# Designing a minibinder against a Bacillota isochorismatase

This site on a Bacillota isochorismatase poses a problem of mixed chemistry. Acidic side chains, lysines and nonpolar patches share one surface, and a binder must cover it without stripping water from charges that it cannot pair. The binder here is a helical protein of 93 residues. All structures and binding outcomes described here are computed, not measured.

Target sequence: MSKFKFQKEDAVLLVIDLQEKLMKAMKDKEKVYKNTNLLVGTAEKFQIPIIITEQYPKGLGPTVEEINQDIDCTYIEKMTFTALIEEMKNKLAELGKKTILVTGSETHICVFQTVRDLLEDDYKVFVVKDAVCSRFDENYENGLDLMKEAGAVITNAETIVFDILEKSGTPEFKAISSLLK

Starting binder: MTEKQKARAERLREEIAALKVAIAALKAELAASKSDSADAVELRAKLRRKIPRLERKLGWLQDELSDLETGNVDEIEFELYGMFGLDEYSPDQ

The predicted pose of the binder on its target:
């Protein structure tokens, strides 16, 4: 099976730590919100499970209201930078999915450490570059470079959404097409 | 408490009070919604998801206020705020 083929039937959307206190420091947050919401809407339409992680939400706040949370999803709290804690491993095993579509913050910390751990556990990982962010451009680029070298597929929101849709003229394409604009 | 902690506690009290009012209003709206219309069904579903999110946040704010008032300050909170430049004294963040 091609490394670059996204198998939506085997996929989980992972939204990492897009939290109130963290996002105050991010310059590109509106783009991350827009593209993450595009992926949330697509995942809901194609019944792709959604997992949202929060690091120390008592201190850093919950996932920002700008992220569409009026959906069925799983919340996982963590104190580690990596999201691949025992609760996450158990949830992924329950779902029986091995392909992870990744959004979140920060690209070079929680996102990178999670992606590295997932790849070591033989997951296929797609990182959505315009749905991840860091406070500083150098760190953002470093995180993407490391994840690419580690074996993740670096993609963007429109590319992966069209790969999920596969063809135009479907009810799914129509439902999602307004979000693409 | 330090002056920083006192300021945080004051903001927590205000935020907690506002959140309690907001949650009560949403619960009242949910309880008043009786119709079987598609719009009413959708509204109730939205409220049933939103109310627990707000109650979860309320619980965290109440726990933080209790920790400040009893002197049980979480070192991890201060380290994370300092590392990311995010606390009540970082107006540019």
């Amino acid at each position: 099976m091609s490394k670059f083929k996204f198998q939506k039937e085997d996929a989980v959307l992972l939204v990492i730590d897009l939290q109130e206190k963290l996002m105050k420091a991010m310059k590109d947050k509106e783009k991350v919100y827009k593209n993450t919401n595009l992926l949330v809407g697509t995942a809901e339409k194609f019944q792709i499970p959604i997992i949202i992680t929060e690091q120390y939400p008592k201190g850093l706040g919950p996932t920002v209201e700008e992220i569409n949370q009026d959906i069925d999803c799983t919340y996982i709290e963590k104190m580690t930078f990596t999201a691949l804690i025992e609760e996450m491993k158990n949830k992924l095993a329950e779902l029986g999915k091995k392909t992870i579509l990744v959004t979140g913050s920060e690209t070079h910390i929680c996102v990178f450490q999670t992606v590295r751990d997932l790849l070591e556990d033989d997951y296929k990982v797609f990182v959505v570059k315009d749905a991840v962010c860091s406070r500083f451009d150098e760190n953002y680029e470093n995180g993407l470079d490391l994840m690419k070298e580690a074996g993740a597929v670096i993609t963007n929101a429109e590319t992966i959404v069209f790969d999920i849709l596969e063809k135009s003229g479907t009810p799914e394409f129509k439902a999602i097409s307004s979000l693409l604009k | 408490m330090t002056e920083k902690q006192k300021a945080r506690a004051e903001r927590l009290r205000e935020e907690i009070a506002a959140l309690k009012v907001a949650i009560a209003a949403l619960k009242a709206e949910l309880a008043a919604s009786k119709s079987d219309s598609a719009d009413a069904v959708e509204l109730r579903a939205k409220l049933r998801r939103k109310i627990p999110r707000l109650e979860r946040k309320l619980g965290w704010l109440q726990d933080e206020l209790s920790d400040l008032e009893t002197g049980n300050v979480d070192e991890i909170e201060f380290e994370l705020y300092g590392m990311f430049g995010l606390d009540e004294y970082s107006p540019d963040q």

Each round mutates the template, meaning the best binder so far, and is judged against it.

Round 1. Leu54, on binder helix 2, has no steady contact with the target. What does Leu54Trp do? Result: The design ranks better and becomes the template. Trp54 just grazes target Glu65. The larger ring may cover surface that leucine cannot reach, though so light a contact is only a partial explanation.

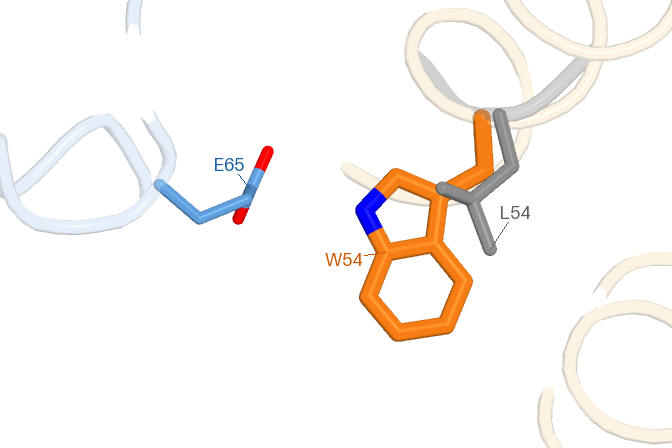
Leu54Trp beside target Glu65, with the old side chain gray, the new one orange and target residues blue. Only one of the repeated predictions is pictured each time, with dashes for its possible hydrogen bonds; only those that persist from model to model count as bonds in the text.

Round 2. Trp60, on binder helix 2, rests against target Pro57, Lys58 and Pro62. How does Trp60Glu fare? Result: It ranks far worse, and the template stands. The binder can no longer be placed with confidence. Proline rings and a lysine's carbon chain suit a broad aromatic face, which a small, charged glutamate probably cannot replace.

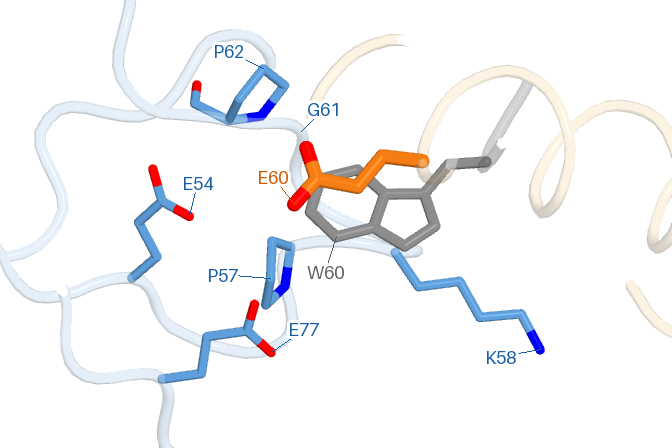
Trp60Glu with target Pro57, Lys58 and Pro62.

Round 3. Binder Arg53, on helix 2, forms salt bridges with target Glu65 and Asp70, and lies against target Gln69 while hydrogen-bonding to its backbone. Binder Glu79, on helix 3, has no steady partner. What follows from Arg53His with Glu79Trp? Result: The pair ranks far worse and is dropped. No reliable binding arrangement emerges. Losing the arginine's network is the likelier cause, but this round cannot separate the mutations.

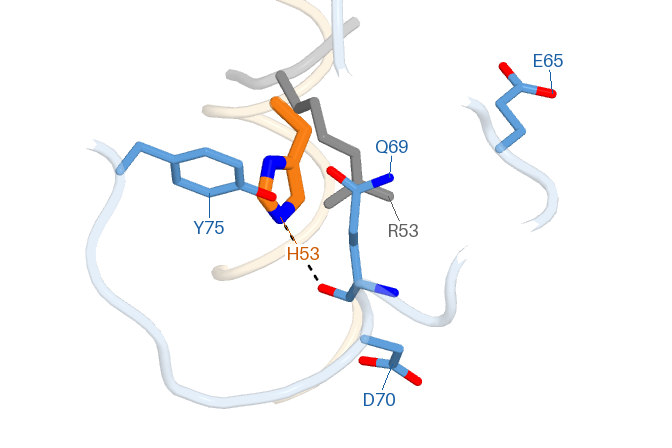
Arg53His with target Glu65, Gln69, Asp70 and Tyr75.

Round 4. Arg8, on binder helix 1, sits near the like charge of target Lys21, while Lys50, on helix 2, only brushes target Asp70. What happens with Arg8His and Lys50Arg? Result: The modelled interaction gets stronger, and both mutations enter the template. Arg50 forms a salt bridge with target Asp70, and His8 makes no steady contact. Among other gains, binder Glu64 pairs with target Lys21 and binder Ile76 meets target Met79. Better charge pairing and reduced repulsion could each contribute.

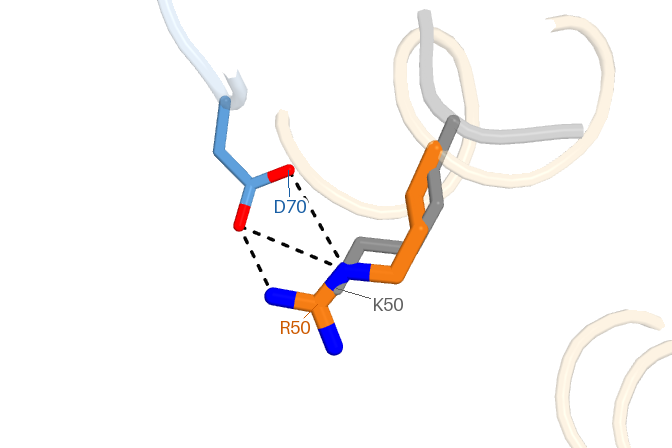
Lys50Arg beside target Asp70.

Round 5. Leu86, in a binder loop, leans on target Lys21. Does Leu86Ile change anything? Result: The ranking is about the same, so the template keeps leucine. Ile86 also meets target Lys21. Binder Glu88 gains a salt bridge to target Lys24, while binder Glu64 and Ile76 lose contacts, shifts that may cancel.

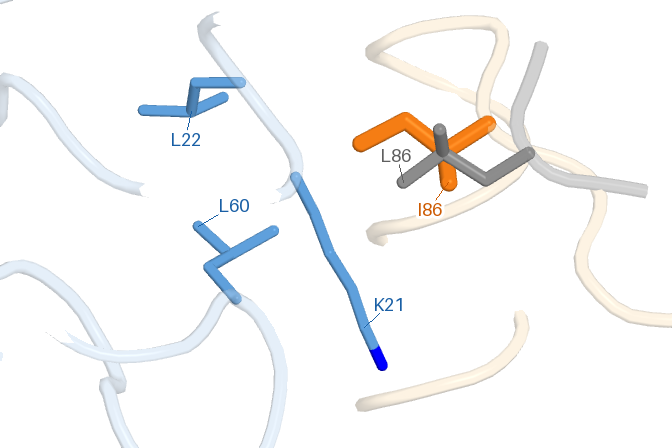
Leu86Ile with target Lys21, Leu22 and Leu60.

Round 6. Asp63, on binder helix 2, makes glancing contact with target Lys58. What is the effect of Asp63Ala? Result: The modelled interaction is essentially unchanged, as is the template. Ala63 has no steady contact, suggesting that the aspartate adds little despite the opposite charge nearby.

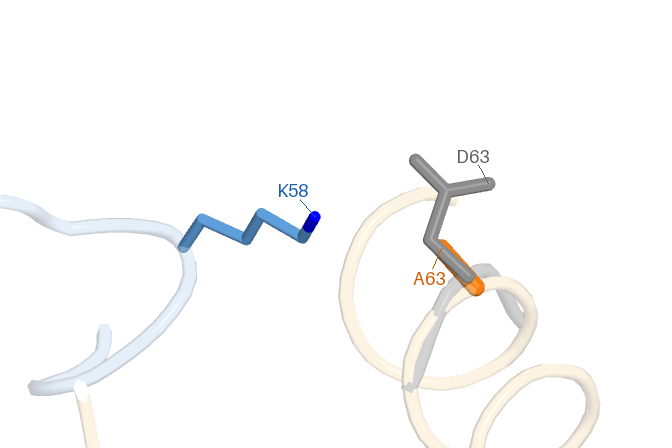
Asp63Ala beside target Lys58.

Round 7. Binder Arg53 engages target Glu65, Gln69 and Asp70. How does Arg53Met compare? Result: The modelled interaction gets far weaker, and arginine stays. Met53 still lies against target Gln69, but the salt bridges and backbone hydrogen bond are gone, and binder Ile76 and Glu77 lose packing. Length without charge or hydrogen-bond donors appears insufficient here.

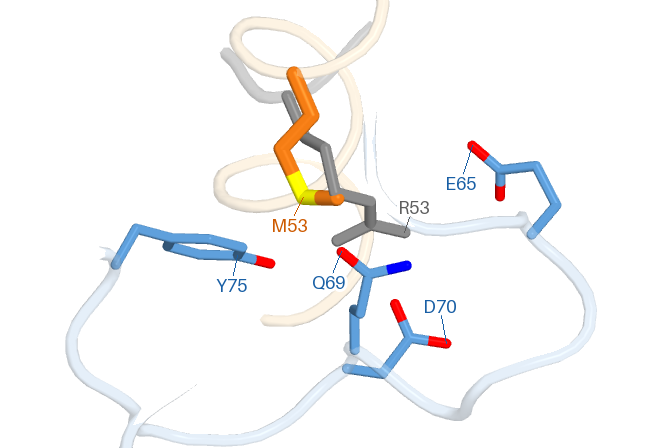
Arg53Met with target Glu65, Gln69, Asp70 and Tyr75.

Round 8. Binder Arg53 bridges target Glu65 and Asp70, and Met83, on binder helix 3, makes a backbone hydrogen bond with target Arg135. Where does Arg53Leu with Met83Gln rank? Result: It ranks worse and is set aside. Leu53 settles against target Tyr75, Gln83 has no steady contact, and helix 3 packing shifts. Leucine's inability to pair with acids is a plausible cause, though Met83Gln may also matter.

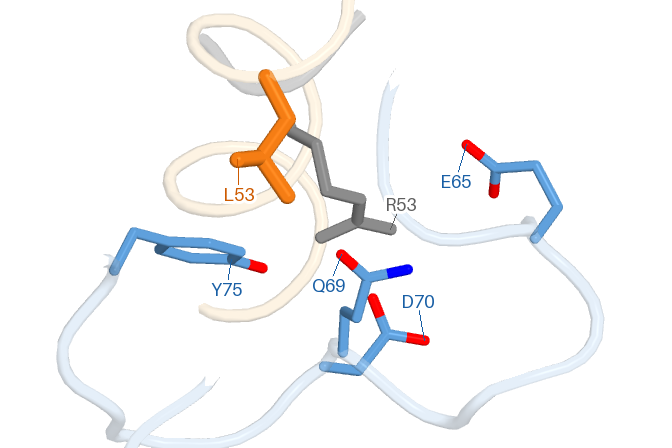
Arg53Leu with target Glu65, Gln69, Asp70 and Tyr75.

Round 9. Binder Arg50 pairs with target Asp70, and Tyr81, on binder helix 3, hydrogen-bonds to target Lys21. What do Arg50Lys and Tyr81Asp do together? Result: The modelled interaction gets weaker, so neither is kept. Lys50 only skims target Glu65 and Asp70, and Asp81 hardly reaches target Gly59. Both positions give up polar interactions, so either could be responsible.

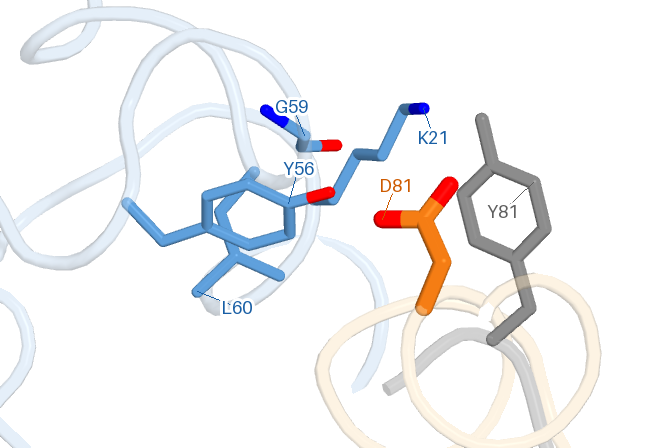
Tyr81Asp with target Lys21, Tyr56, Gly59 and Leu60.

Round 10. What if Tyr81Asp alone replaces the binder tyrosine that bonds to target Lys21? Result: The design ranks about level with the template, which is retained. Asp81 has no steady contact, and binder Glu64 and Met83 lose polar links, so the contacts do not explain the tolerance. The comparison points to Arg50Lys as the liability in round 9, perhaps because arginine's longer reach and broad charged tip suit target Asp70.

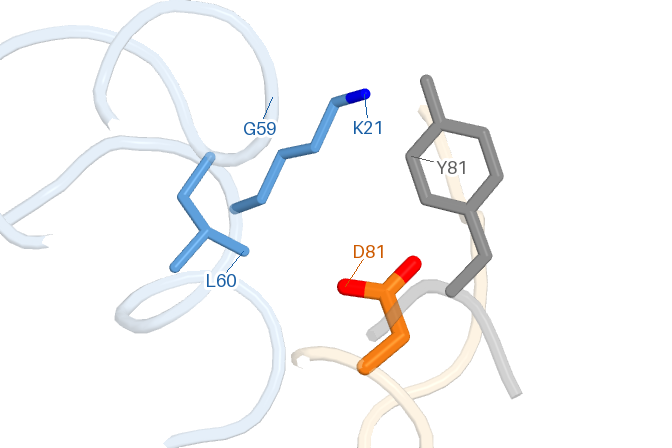
Tyr81Asp with target Lys21, Gly59 and Leu60.

Round 11. Arg56, on binder helix 2, forms salt bridges with Glu54 and Glu77 on the target's strands. How does Arg56Lys fare? Result: The ranking hardly moves, and the template keeps arginine. Lys56 pairs only with target Glu77, so a positive charge may be enough here.

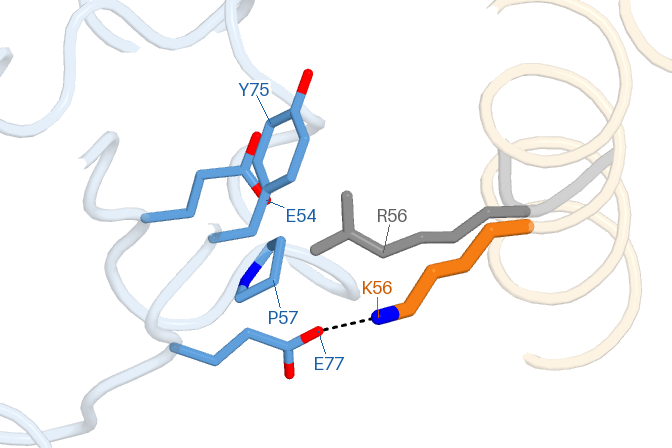
Arg56Lys with target Glu54, Pro57, Tyr75 and Glu77.

Round 12. Binder Asp63 lies just within reach of target Lys58. What comes of Asp63Gln? Result: The modelled interaction holds about steady, and the template stands. Gln63 makes similarly faint contact with that lysine. With alanine also tolerated, this position seems peripheral.

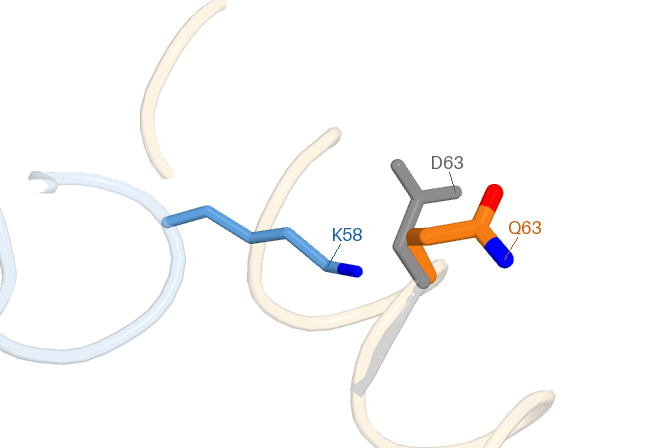
Asp63Gln beside target Lys58.

Round 13. Arg53Tyr puts an aromatic ring where the binder's arginine meets target Glu65, Gln69 and Asp70. What happens? Result: The variant ranks far worse and is discarded. Its placement on the target is uncertain. Tyrosine can donate a hydrogen bond, but its rigid, neutral ring is probably a poor match for these acids.

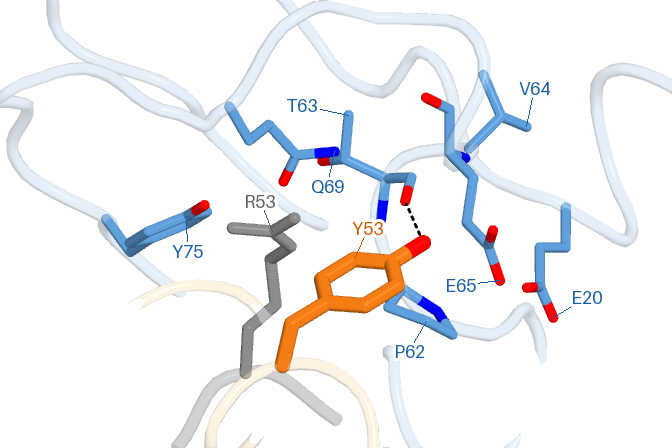
Arg53Tyr with target Glu20, Pro62, Glu65, Gln69 and Tyr75.

Round 14. Arg49, on binder helix 2, lies along target Asp70 and Ile71, hydrogen-bonds to the latter's backbone and pairs with target Asp72. What does Arg49Asp do? Result: The modelled interaction weakens, leaving the template as it is. Asp49 finds no steady partner, and binder Arg53 loses its hold on target Gln69. The acidic target loop probably repels the new negative charge.

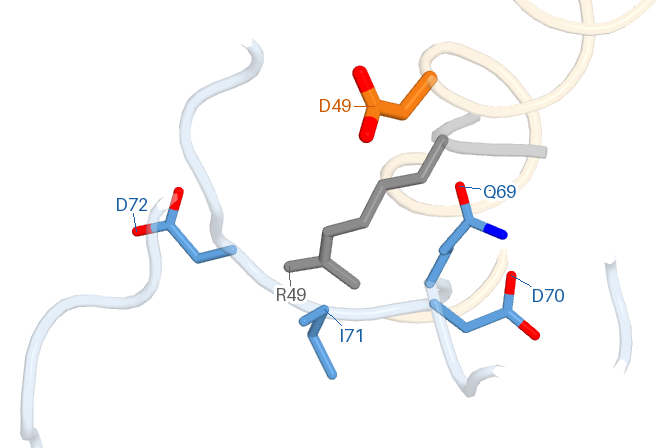
Arg49Asp with target Gln69, Asp70, Ile71 and Asp72.

Round 15. Between them, binder Arg49 and Arg53 pair with target Glu65, Asp70 and Asp72. How does Arg49Val with Arg53Val compare? Result: It ranks far worse, and both arginines remain. Val49 touches target Gln69 and Asp70, while Val53 scarcely reaches target Glu20 and Pro62. Binder Arg48 now pairs with target Asp70, and binder Arg50 switches to target Glu65. The helix seems to shift without making up for the lost charges.

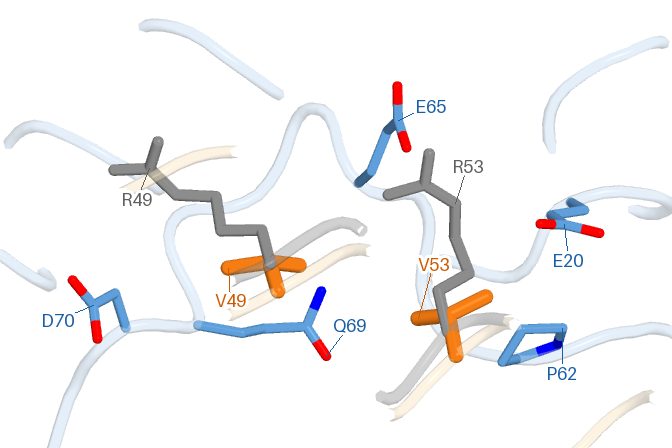
Arg49Val and Arg53Val with target Glu20, Pro62, Glu65, Gln69 and Asp70, the old binder overlaid on the new pose.

Round 16. In the binder's tail loop, Leu86 rests on target Lys21 and Glu88 grazes target Lys24. What follows from Leu86Ile with Glu88Pro? Result: This design ranks better and becomes the template. Ile86 stays against target Lys21, Pro88 has no steady contact, and binder Tyr81 gains packing against target Gly59, though binder Ile76 leaves target Met79. Since Leu86Ile alone changes little, the gain likely comes from proline or the combination, possibly through a stiffer loop.

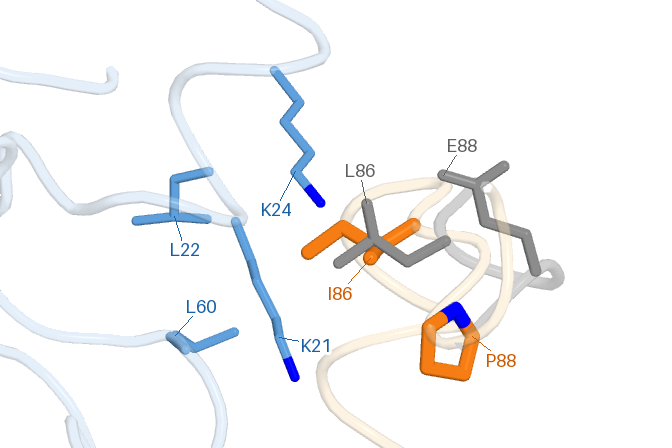
Leu86Ile and Glu88Pro with target Lys21, Leu22, Lys24 and Leu60.

Round 17. Binder Glu77, on helix 3, lies against target Tyr56 and Gly59 and pairs with target Lys58, while binder Ile86 touches target Lys21. What do Glu77Asn and Ile86Leu do? Result: There is no clear change in rank, and neither is adopted. Asn77 keeps only the contact with target Gly59, and Leu86 has no steady partner. The salt bridge looks dispensable, unless the mutations offset each other.

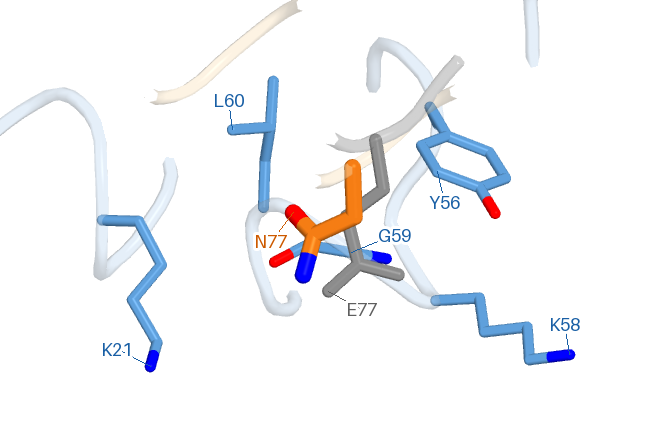
Glu77Asn with target Tyr56, Lys58 and Gly59.

Round 18. Binder Glu77 contacts target Tyr56, Lys58 and Gly59. How does Glu77Ala fare? Result: The modelled interaction gets stronger, and alanine joins the template. Ala77 only brushes target Tyr56 and Gly59, while binder Ile76 regains target Met79. Alanine favors helices more than asparagine does and avoids partly burying a polar group, which may outweigh the lost salt bridge.

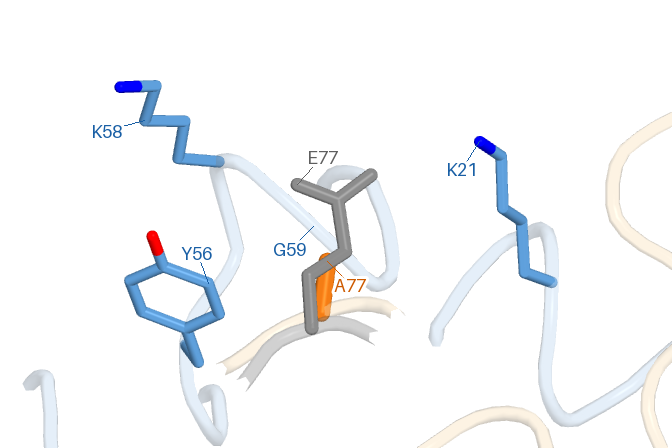
Glu77Ala with target Lys21, Tyr56, Lys58 and Gly59.

The best design in the series is that of round 18, carrying Arg8His, Lys50Arg, Leu54Trp, Glu77Ala, Leu86Ile and Glu88Pro. It ranks far better than the start, and its interface is predicted with confidence.

Final binder: MTEKQKAHAERLREEIAALKVAIAALKAELAASKSDSADAVELRAKLRRRIPRWERKLGWLQDELSDLETGNVDEIAFELYGMFGIDPYSPDQ

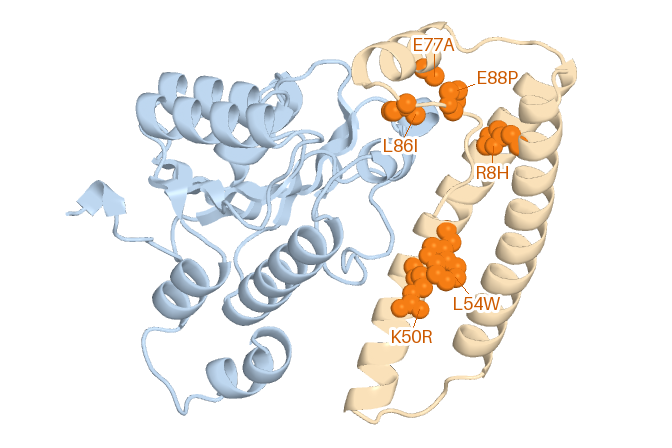
The final complex, with the target pale blue, the binder pale orange and side chains that differ from the start as orange spheres.

The predictions favor a binder whose helix 2 presents positive charges to the target's acids. Arginine is preferred at binder positions 49, 50 and 53, facing the target loop that holds Glu65, Asp70 and Asp72, while position 56 accepts arginine or lysine. Tryptophan is favored at binder position 60, against the target's prolines, and at 54, where in the final model it hydrogen-bonds to target Glu65.

On helix 3, binder Ile76, Leu80, Met83 and Phe84 cover a largely nonpolar surface that includes target Tyr56, Leu60, Met79 and Phe81, although none is mutated alone. Alanine is favored at binder position 77, as is proline at 88 alongside isoleucine at 86. Binder positions 63 and 81 tolerate the replacements tried. The predictions argue against an acid at binder position 49 or 60, lysine at 50, and any of the tested substitutes for Arg53.